The target is the DUF2442 domain-containing protein from Cellvibrio sp. PSBB006.

Target sequence: MPELSVKKAKHIKSHILDIEFSDGEHRLVDFAPFIFSVGHPDYERYKSESGFLTFKIEDGNLNWDDYTMIFPVEDLYSGKLAR

Starting nanobody, numbered sequentially along the chain: EVQLVESGGGLVQAGGSLRLSCAASGFTYRLLIMTWYRQAPGKEREWVAAIFKADITSYADSVKGRFTISRDNSKNTVYLQMNSLKPEDTAVYYCNVLVKREGRSILYYWGQGTQVTVSS

Folding the sequences together gives this model.
Amino acid sequence: MPELSVKKAKHIKSHILDIEFSDGEHRLVDFAPFIFSVGHPDYERYKSESGFLTFKIEDGNLNWDDYTMIFPVEDLYSGKLAR
Amino acid sequence: EVQLVESGGGLVQAGGSLRLSCAASGFTYRLLIMTWYRQAPGKEREWVAAIFKADITSYADSVKGRFTISRDNSKNTVYLQMNSLKPEDTAVYYCNVLVKREGRSILYYWGQGTQVTVSS
């Protein structure tokens, strides 16, 4: 079975991305629940939209600041993120 | 050889404690995220706890204050300390690891699951 991966991500608003996966499916994923609950200084910059939007698509996933913030692709696809 | 082995499950009385382990042997790569999930019969798998870079931890509301995730990088092992266990915690517990290989794709590994049964 082909490995699921992130192909594109489009900012919709606030901390919500429209993520296109390798199977052609799109998911709207809200990262705010994690970002505003994590409570660690390394994640504070992601509370602003400008900090949140620094992500890059690398290795078929969303990567913030050399994996400081990253989520399993399956969790992005299901929308069930750690919080 | 590369192996992901879960252990520590079993039968315990309500109010008791268990410590689950997820040991990754043979790994030479950077571990990015280690996550515990659980699934009770007839229910959806649910996220329980995760440990991120810099040992940042996050917990499901249903386990906050009772469960603690930690890791020992020298043993490539993640632990889930489960205290004040309730019958509602009865489930198969799975660990998931996300690893980065130098110059290669990110990989996900799942453990086989370990049964936790909490009797009243």

All structures and binding effects described here are computer predictions, not laboratory measurements.

## Mutant 1

The nanobody receives I56→V in CDR2 and Y108→R in CDR3. I56 packs against target V38, H40 and Y43, while Y108 hydrogen-bonds to target N61 and V73 and rests on P72 and V73.

The mutant ranks better and becomes the running best. V56 keeps the same partners, and R108 forms salt bridges with target E3 and E74. A positive charge plausibly suits these acidic neighbors, though either edit could contribute.

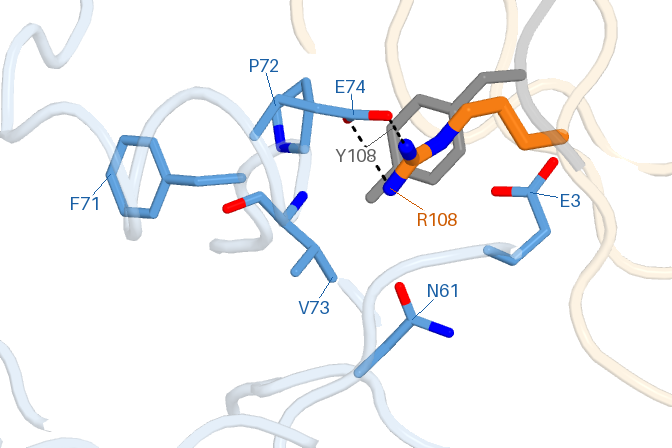
Y108→R near target E3, N61, P72 and E74, with the old side chain gray, the new one orange and target residues blue. These views use one predicted model apiece and draw its polar contacts as dashes; the text follows the consensus of the predictions, so the two can differ.

## Mutant 2

Next come A54→V and D55→G in CDR2, plus R108→Q. A54 grazes target H40 and D42, D55 has no lasting contact, and R108 holds its new salt bridges.

Predicted binding is stronger, and all three edits carry forward. V54 packs on target H40 and Y43, G55 stays free, and Q108 gives up the bridges. Better packing, or shedding an acid near an acidic target, may outweigh that loss.

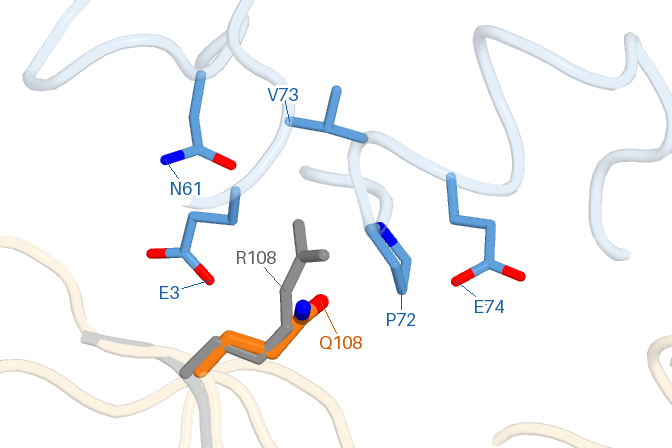
R108→Q near target E3, P72 and E74.

## Mutant 3

This mutant combines Y29→F and I33→L in CDR1 with S58→V in CDR2. Y29 has no steady partner, I33 touches target P72, and S58 lies against target A82 and R83, hydrogen-bonding to the latter's backbone.

The combination is predicted to be harmful. F29 remains free and L33 adds target I70 and F71, but V58 keeps only A82. Binder I106 also loses its backbone hydrogen bond to target D59. The lost polar contacts may matter, though no edit is isolated.

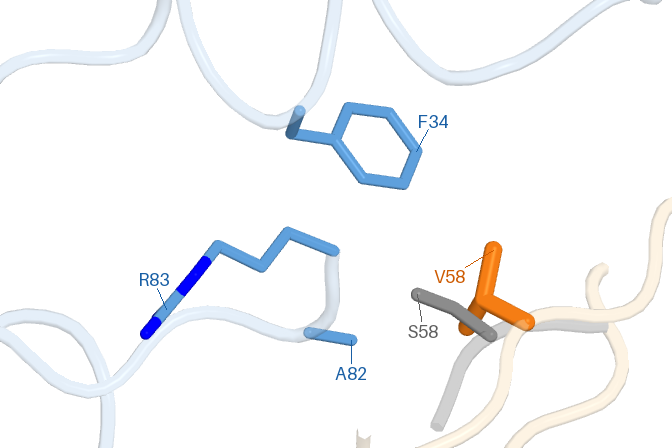
S58→V beside target F34, A82 and R83.

## Mutant 4

V56→P, S58→L and I106→F are tried together. V56 sits on target V38 and H40, and S58 on A82 and R83. In CDR3, I106 packs on target E58, N61 and Y67 and bonds to D59.

This one ranks worse. P56 adds target Y43, L58 moves to F34, and F106 reaches I70. The hydrogen bonds at 58 and 106 disappear, as does one from framework Y37 to target D75, and the new packing apparently fails to compensate.

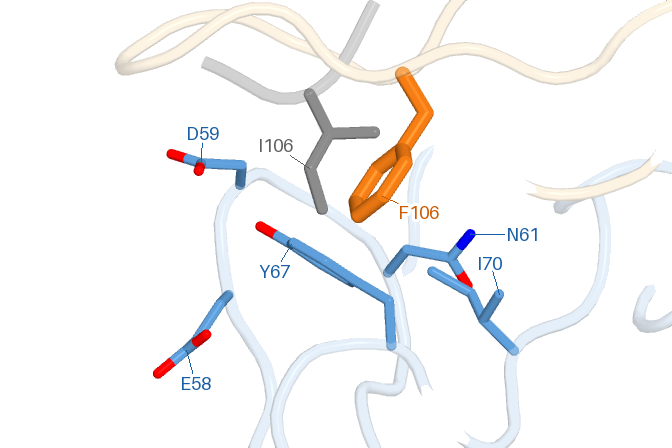
I106→F among target D59, N61, Y67 and I70.

## Mutant 5

I33→L and S58→V return, now with Q108→R. I33 touches target P72, S58 contacts A82 and R83, and Q108 only brushes E3 and P72.

The set is predicted to be helpful and becomes the running best. L33 stays on target P72, V58 makes only faint contacts, and R108 packs on P72 and bridges to E74 and D75. Mutant 3 shared the first two edits, so the difference probably comes from gaining arginine, keeping Y29, or both.

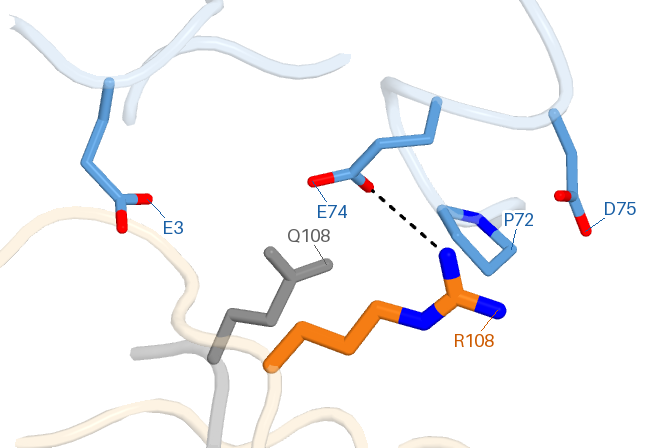
Q108→R near target P72, E74 and D75.

## Mutant 6

The edits are L33→Y, R104→S and L107→I. L33 rests on target P72, while CDR3 residues R104 and L107 skim target D59 and E3, respectively.

They are predicted to be harmless but bring no gain, so the running best stays. Y33 keeps P72, S104 still skims D59, and I107 has no steady partner. Position 33 seems to have room for a ring, and the other two look peripheral.

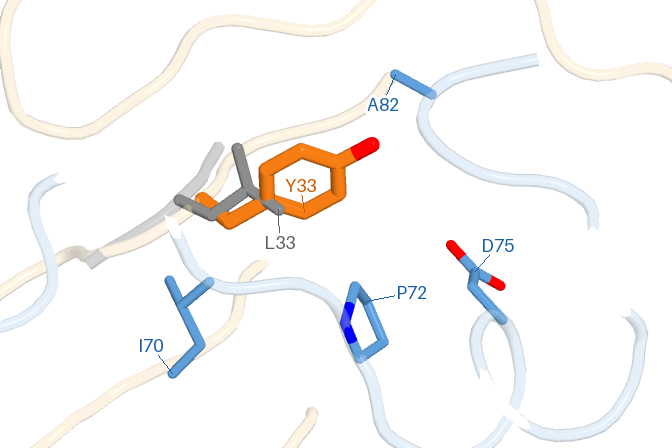
L33→Y near target I70, P72 and D75.

## Mutant 7

Here K53→R in CDR2 joins L98→F and S105→P in CDR3. K53 holds target D66 by a salt bridge and a hydrogen bond to its backbone. L98 packs on target I70 and P72, and S105 grazes D59.

Predicted binding is much weaker. R53 keeps the backbone bond and adds one to target T68, but loses the bridge. P105 still grazes D59, while F98 and binder I106 both leave target I70. Losing a charge pair and hydrophobic cover together may explain the drop.

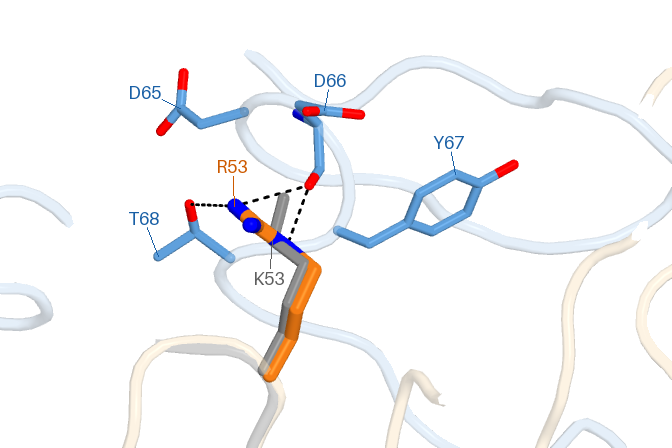
K53→R beside target D66 and T68.

## Mutant 8

K53→R and L98→F now accompany I106→D. K53 grips target D66, and L98 covers I70 and P72. I106 packs on target D59, Y67 and I70, sharing a backbone hydrogen bond with D59.

The mutant ranks far worse, and the nanobody shifts position. R53 bonds only to target T68, F98 lies on Y67 and I70, and D106 has no lasting contact. Aspartate is probably a poor match for a hydrophobic patch bordered by another acid.

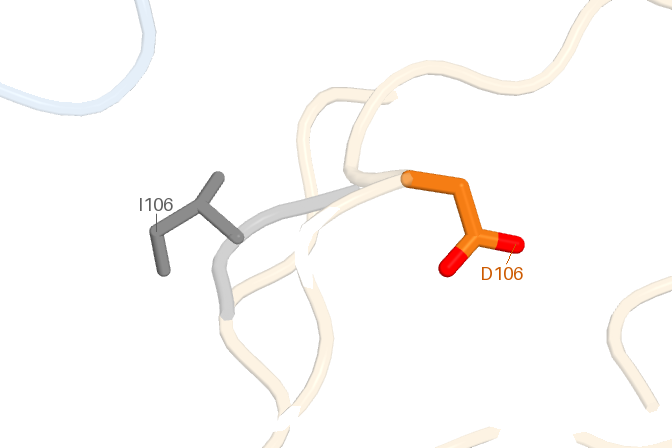
I106→D, with the old binder overlaid on the new pose and no target residue close enough to draw.

## Mutant 9

This mutant carries L32→I, V54→T and V58→I. In CDR1, L32 packs on target Y67 and I70. V54 now touches target T68, and V58 brushes F34, V38 and A82.

Predicted binding weakens as the pose moves. T54 hydrogen-bonds to target Y43 and I58 packs on F34, P72 and A82, but I32 keeps only Y67. Binder L98 also leaves target I70 and P72, suggesting that the new contacts come at the expense of central packing.

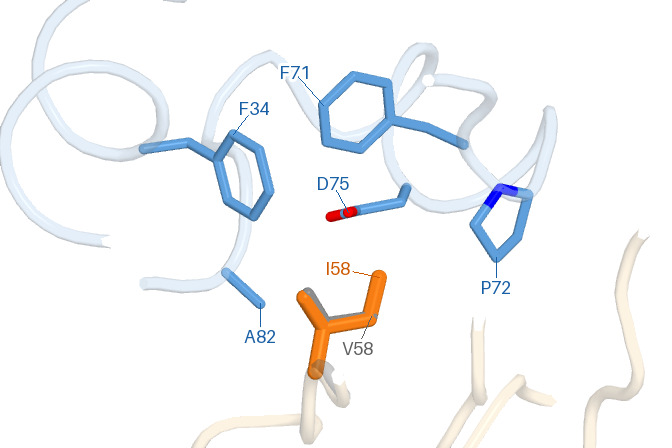
V58→I near target F34, P72 and A82, with the old binder overlaid on the new pose.

## Mutant 10

L32→Q, V56→S and I106→L come next. L32 and I106 share target Y67 and I70, and V56 rests on H40 and Y43.

These edits are predicted to be very harmful. No reliable binding arrangement emerges, so new contacts cannot be read. Turning two hydrophobic contact residues polar is a plausible cause.

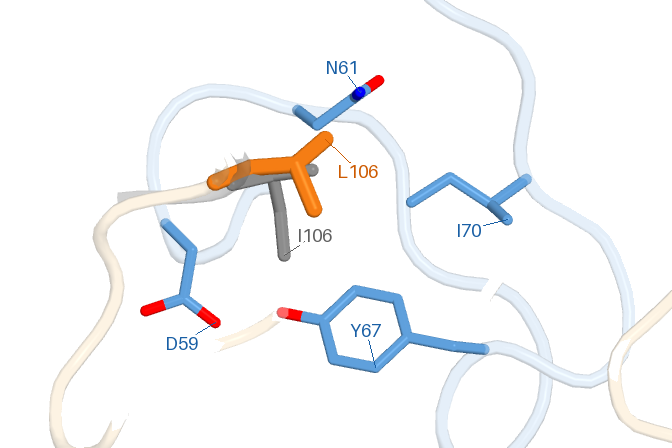
I106→L near target D59, Y67 and I70, with the mutant overlaid on the earlier pose.

## Mutant 11

R30→F in CDR1 is paired with F52→L in CDR2. R30 forms a salt bridge with target D66, and F52 packs against target F34 and Y43.

The pair ranks far worse, again with an uncertain placement. Phenylalanine cannot replace a charge and leucine offers no aromatic face, so either loss could be responsible.

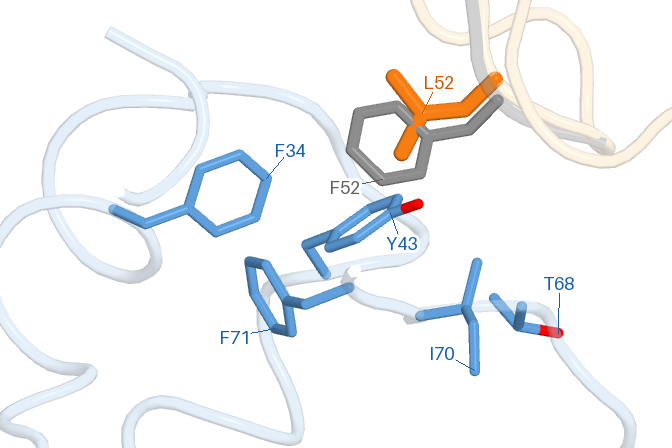
F52→L near target F34 and Y43.

## Mutant 12

The edits are K53→R, V54→S and S105→T. K53 engages target D66, V54 packs on T68, and S105 lightly touches D59.

Predicted binding is weaker. Yet R53 preserves both links to target D66, S54 hydrogen-bonds to Y43 instead of touching T68, and T105 packs on D59. The contacts do not explain the decline.

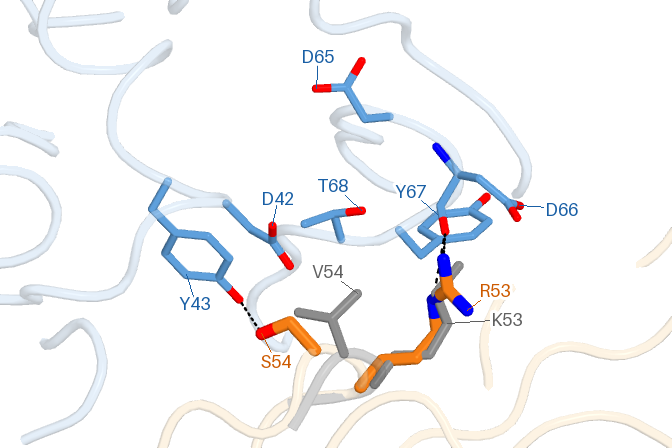
K53→R and V54→S near target Y43, D66 and T68.

## Mutant 13

This mutant makes L33→D, F52→K and K100→A. L33 covers target P72, F52 meets F34 and Y43, and K100 in CDR3 forms a salt bridge with D59.

It ranks far worse, in an altered pose. D33 has no steady partner, K52 moves to target H40, and A100 packs on Y67. Placing charges against nonpolar surfaces while removing a well-paired one is likely costly.

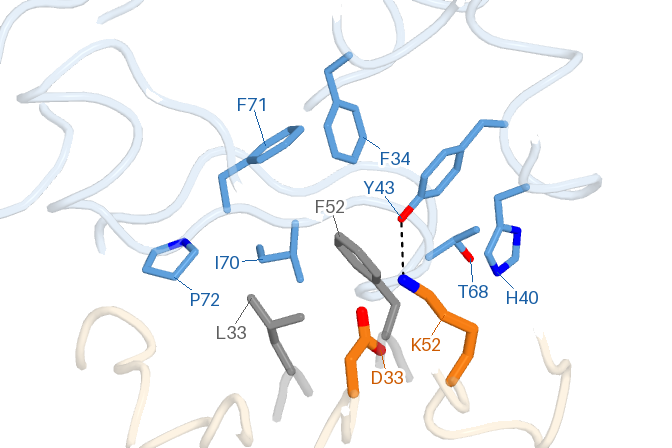
F52→K and L33→D near target F34, H40, Y43 and P72.

## Mutant 14

R30→K, L32→S and V58→A each shorten a side chain. R30 pairs with target D66, L32 covers Y67 and I70, and V58 skims F34, V38 and A82.

Predicted binding is far weaker, and the pose changes. A58 packs on target A82, but K30 and S32 disengage, and binder K53 loses its bridge to target D66. Charge alone may be insufficient at 30, although losing leucine at 32 could also loosen the loop.

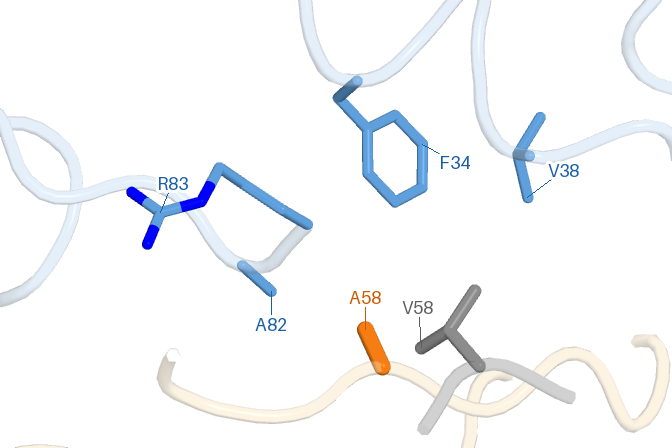
V58→A near target F34, V38 and A82.

## Mutant 15

L33→I, V54→G and L98→W are combined. L33 touches target P72, V54 touches T68, and L98 spans I70 and P72.

The outcome is a much worse ranking. W98 packs on target I70, F71 and P72, but the nanobody shifts and I33 and G54 lack stable contacts. Binder L32 leaves target I70, and binder F52 leaves target F34. The bulky tryptophan may displace its neighbors.

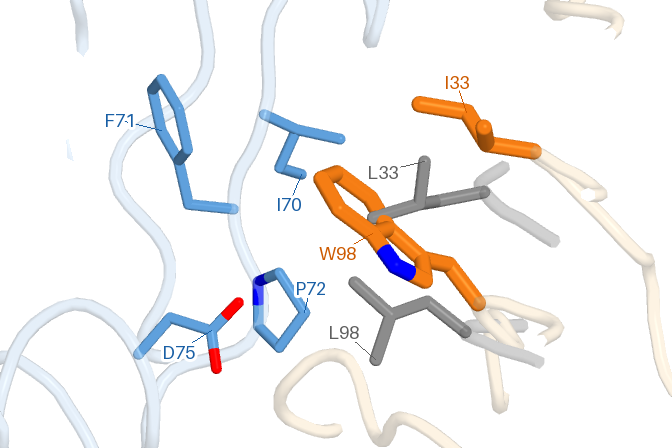
L98→W and L33→I near target I70, F71 and P72.

## Mutant 16

The edits are L32→Y, V58→L and R104→K. L32 packs on target Y67 and I70, V58 brushes F34, V38 and A82, and R104 grazes D59.

They are predicted to be strongly harmful. L58 packs on target F34 and K104 still grazes D59, while Y32 keeps Y67 but loses I70. That loss echoes mutants 9 and 14, hinting that leucine's shape matters at 32, though it hardly explains so large a drop.

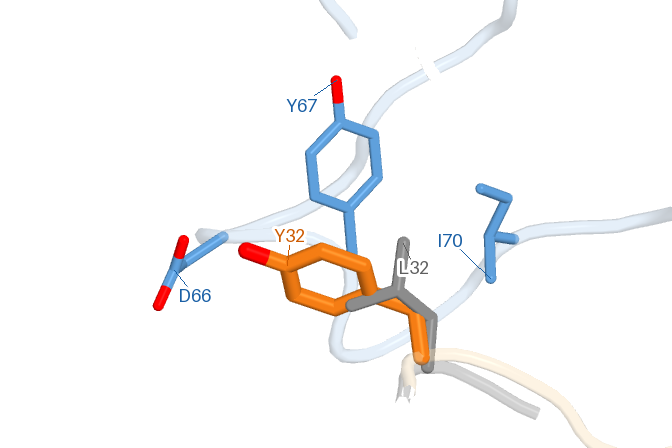
L32→Y beside target D66, Y67 and I70.

## What the predictions favor

Mutant 5 is the overall best, ranking far better than the start with a confidently modelled interface. It carries I33→L, A54→V, D55→G, I56→V, S58→V and Y108→R.

Final sequence: EVQLVESGGGLVQAGGSLRLSCAASGFTYRLLLMTWYRQAPGKEREWVAAIFKVGVTVYADSVKGRFTISRDNSKNTVYLQMNSLKPEDTAVYYCNVLVKREGRSILRYWGQGTQVTVSS

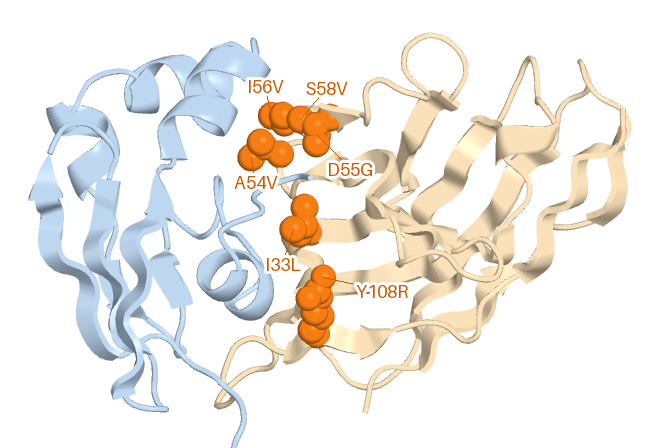
The final complex, with the target pale blue, the binder pale orange and side chains that differ from the start as orange spheres.

The predictions favor medium-sized aliphatic side chains over target Y67, I70 and P72, supplied by binder L32, L33, L98 and I106, with tyrosine also tolerated at 33. Aromatic F52 meets target F34 and Y43, valines at 54 and 56 cover T68, H40 and Y43, and framework W47 rests on A82 and R83.

Around this packing, they favor positive charges facing the target's acids: R30 and K53 at D66, K100 at D59, and R108 at E74 and D75. Binder I106 adds a backbone hydrogen bond to target D59.

Edits always came in groups, so individual lessons remain inferences. The predictions argue against polar or charged residues at the hydrophobic contacts, aromatic rings at 98, replacing L32 or K53, and giving up the salt bridges to target D59 and D66.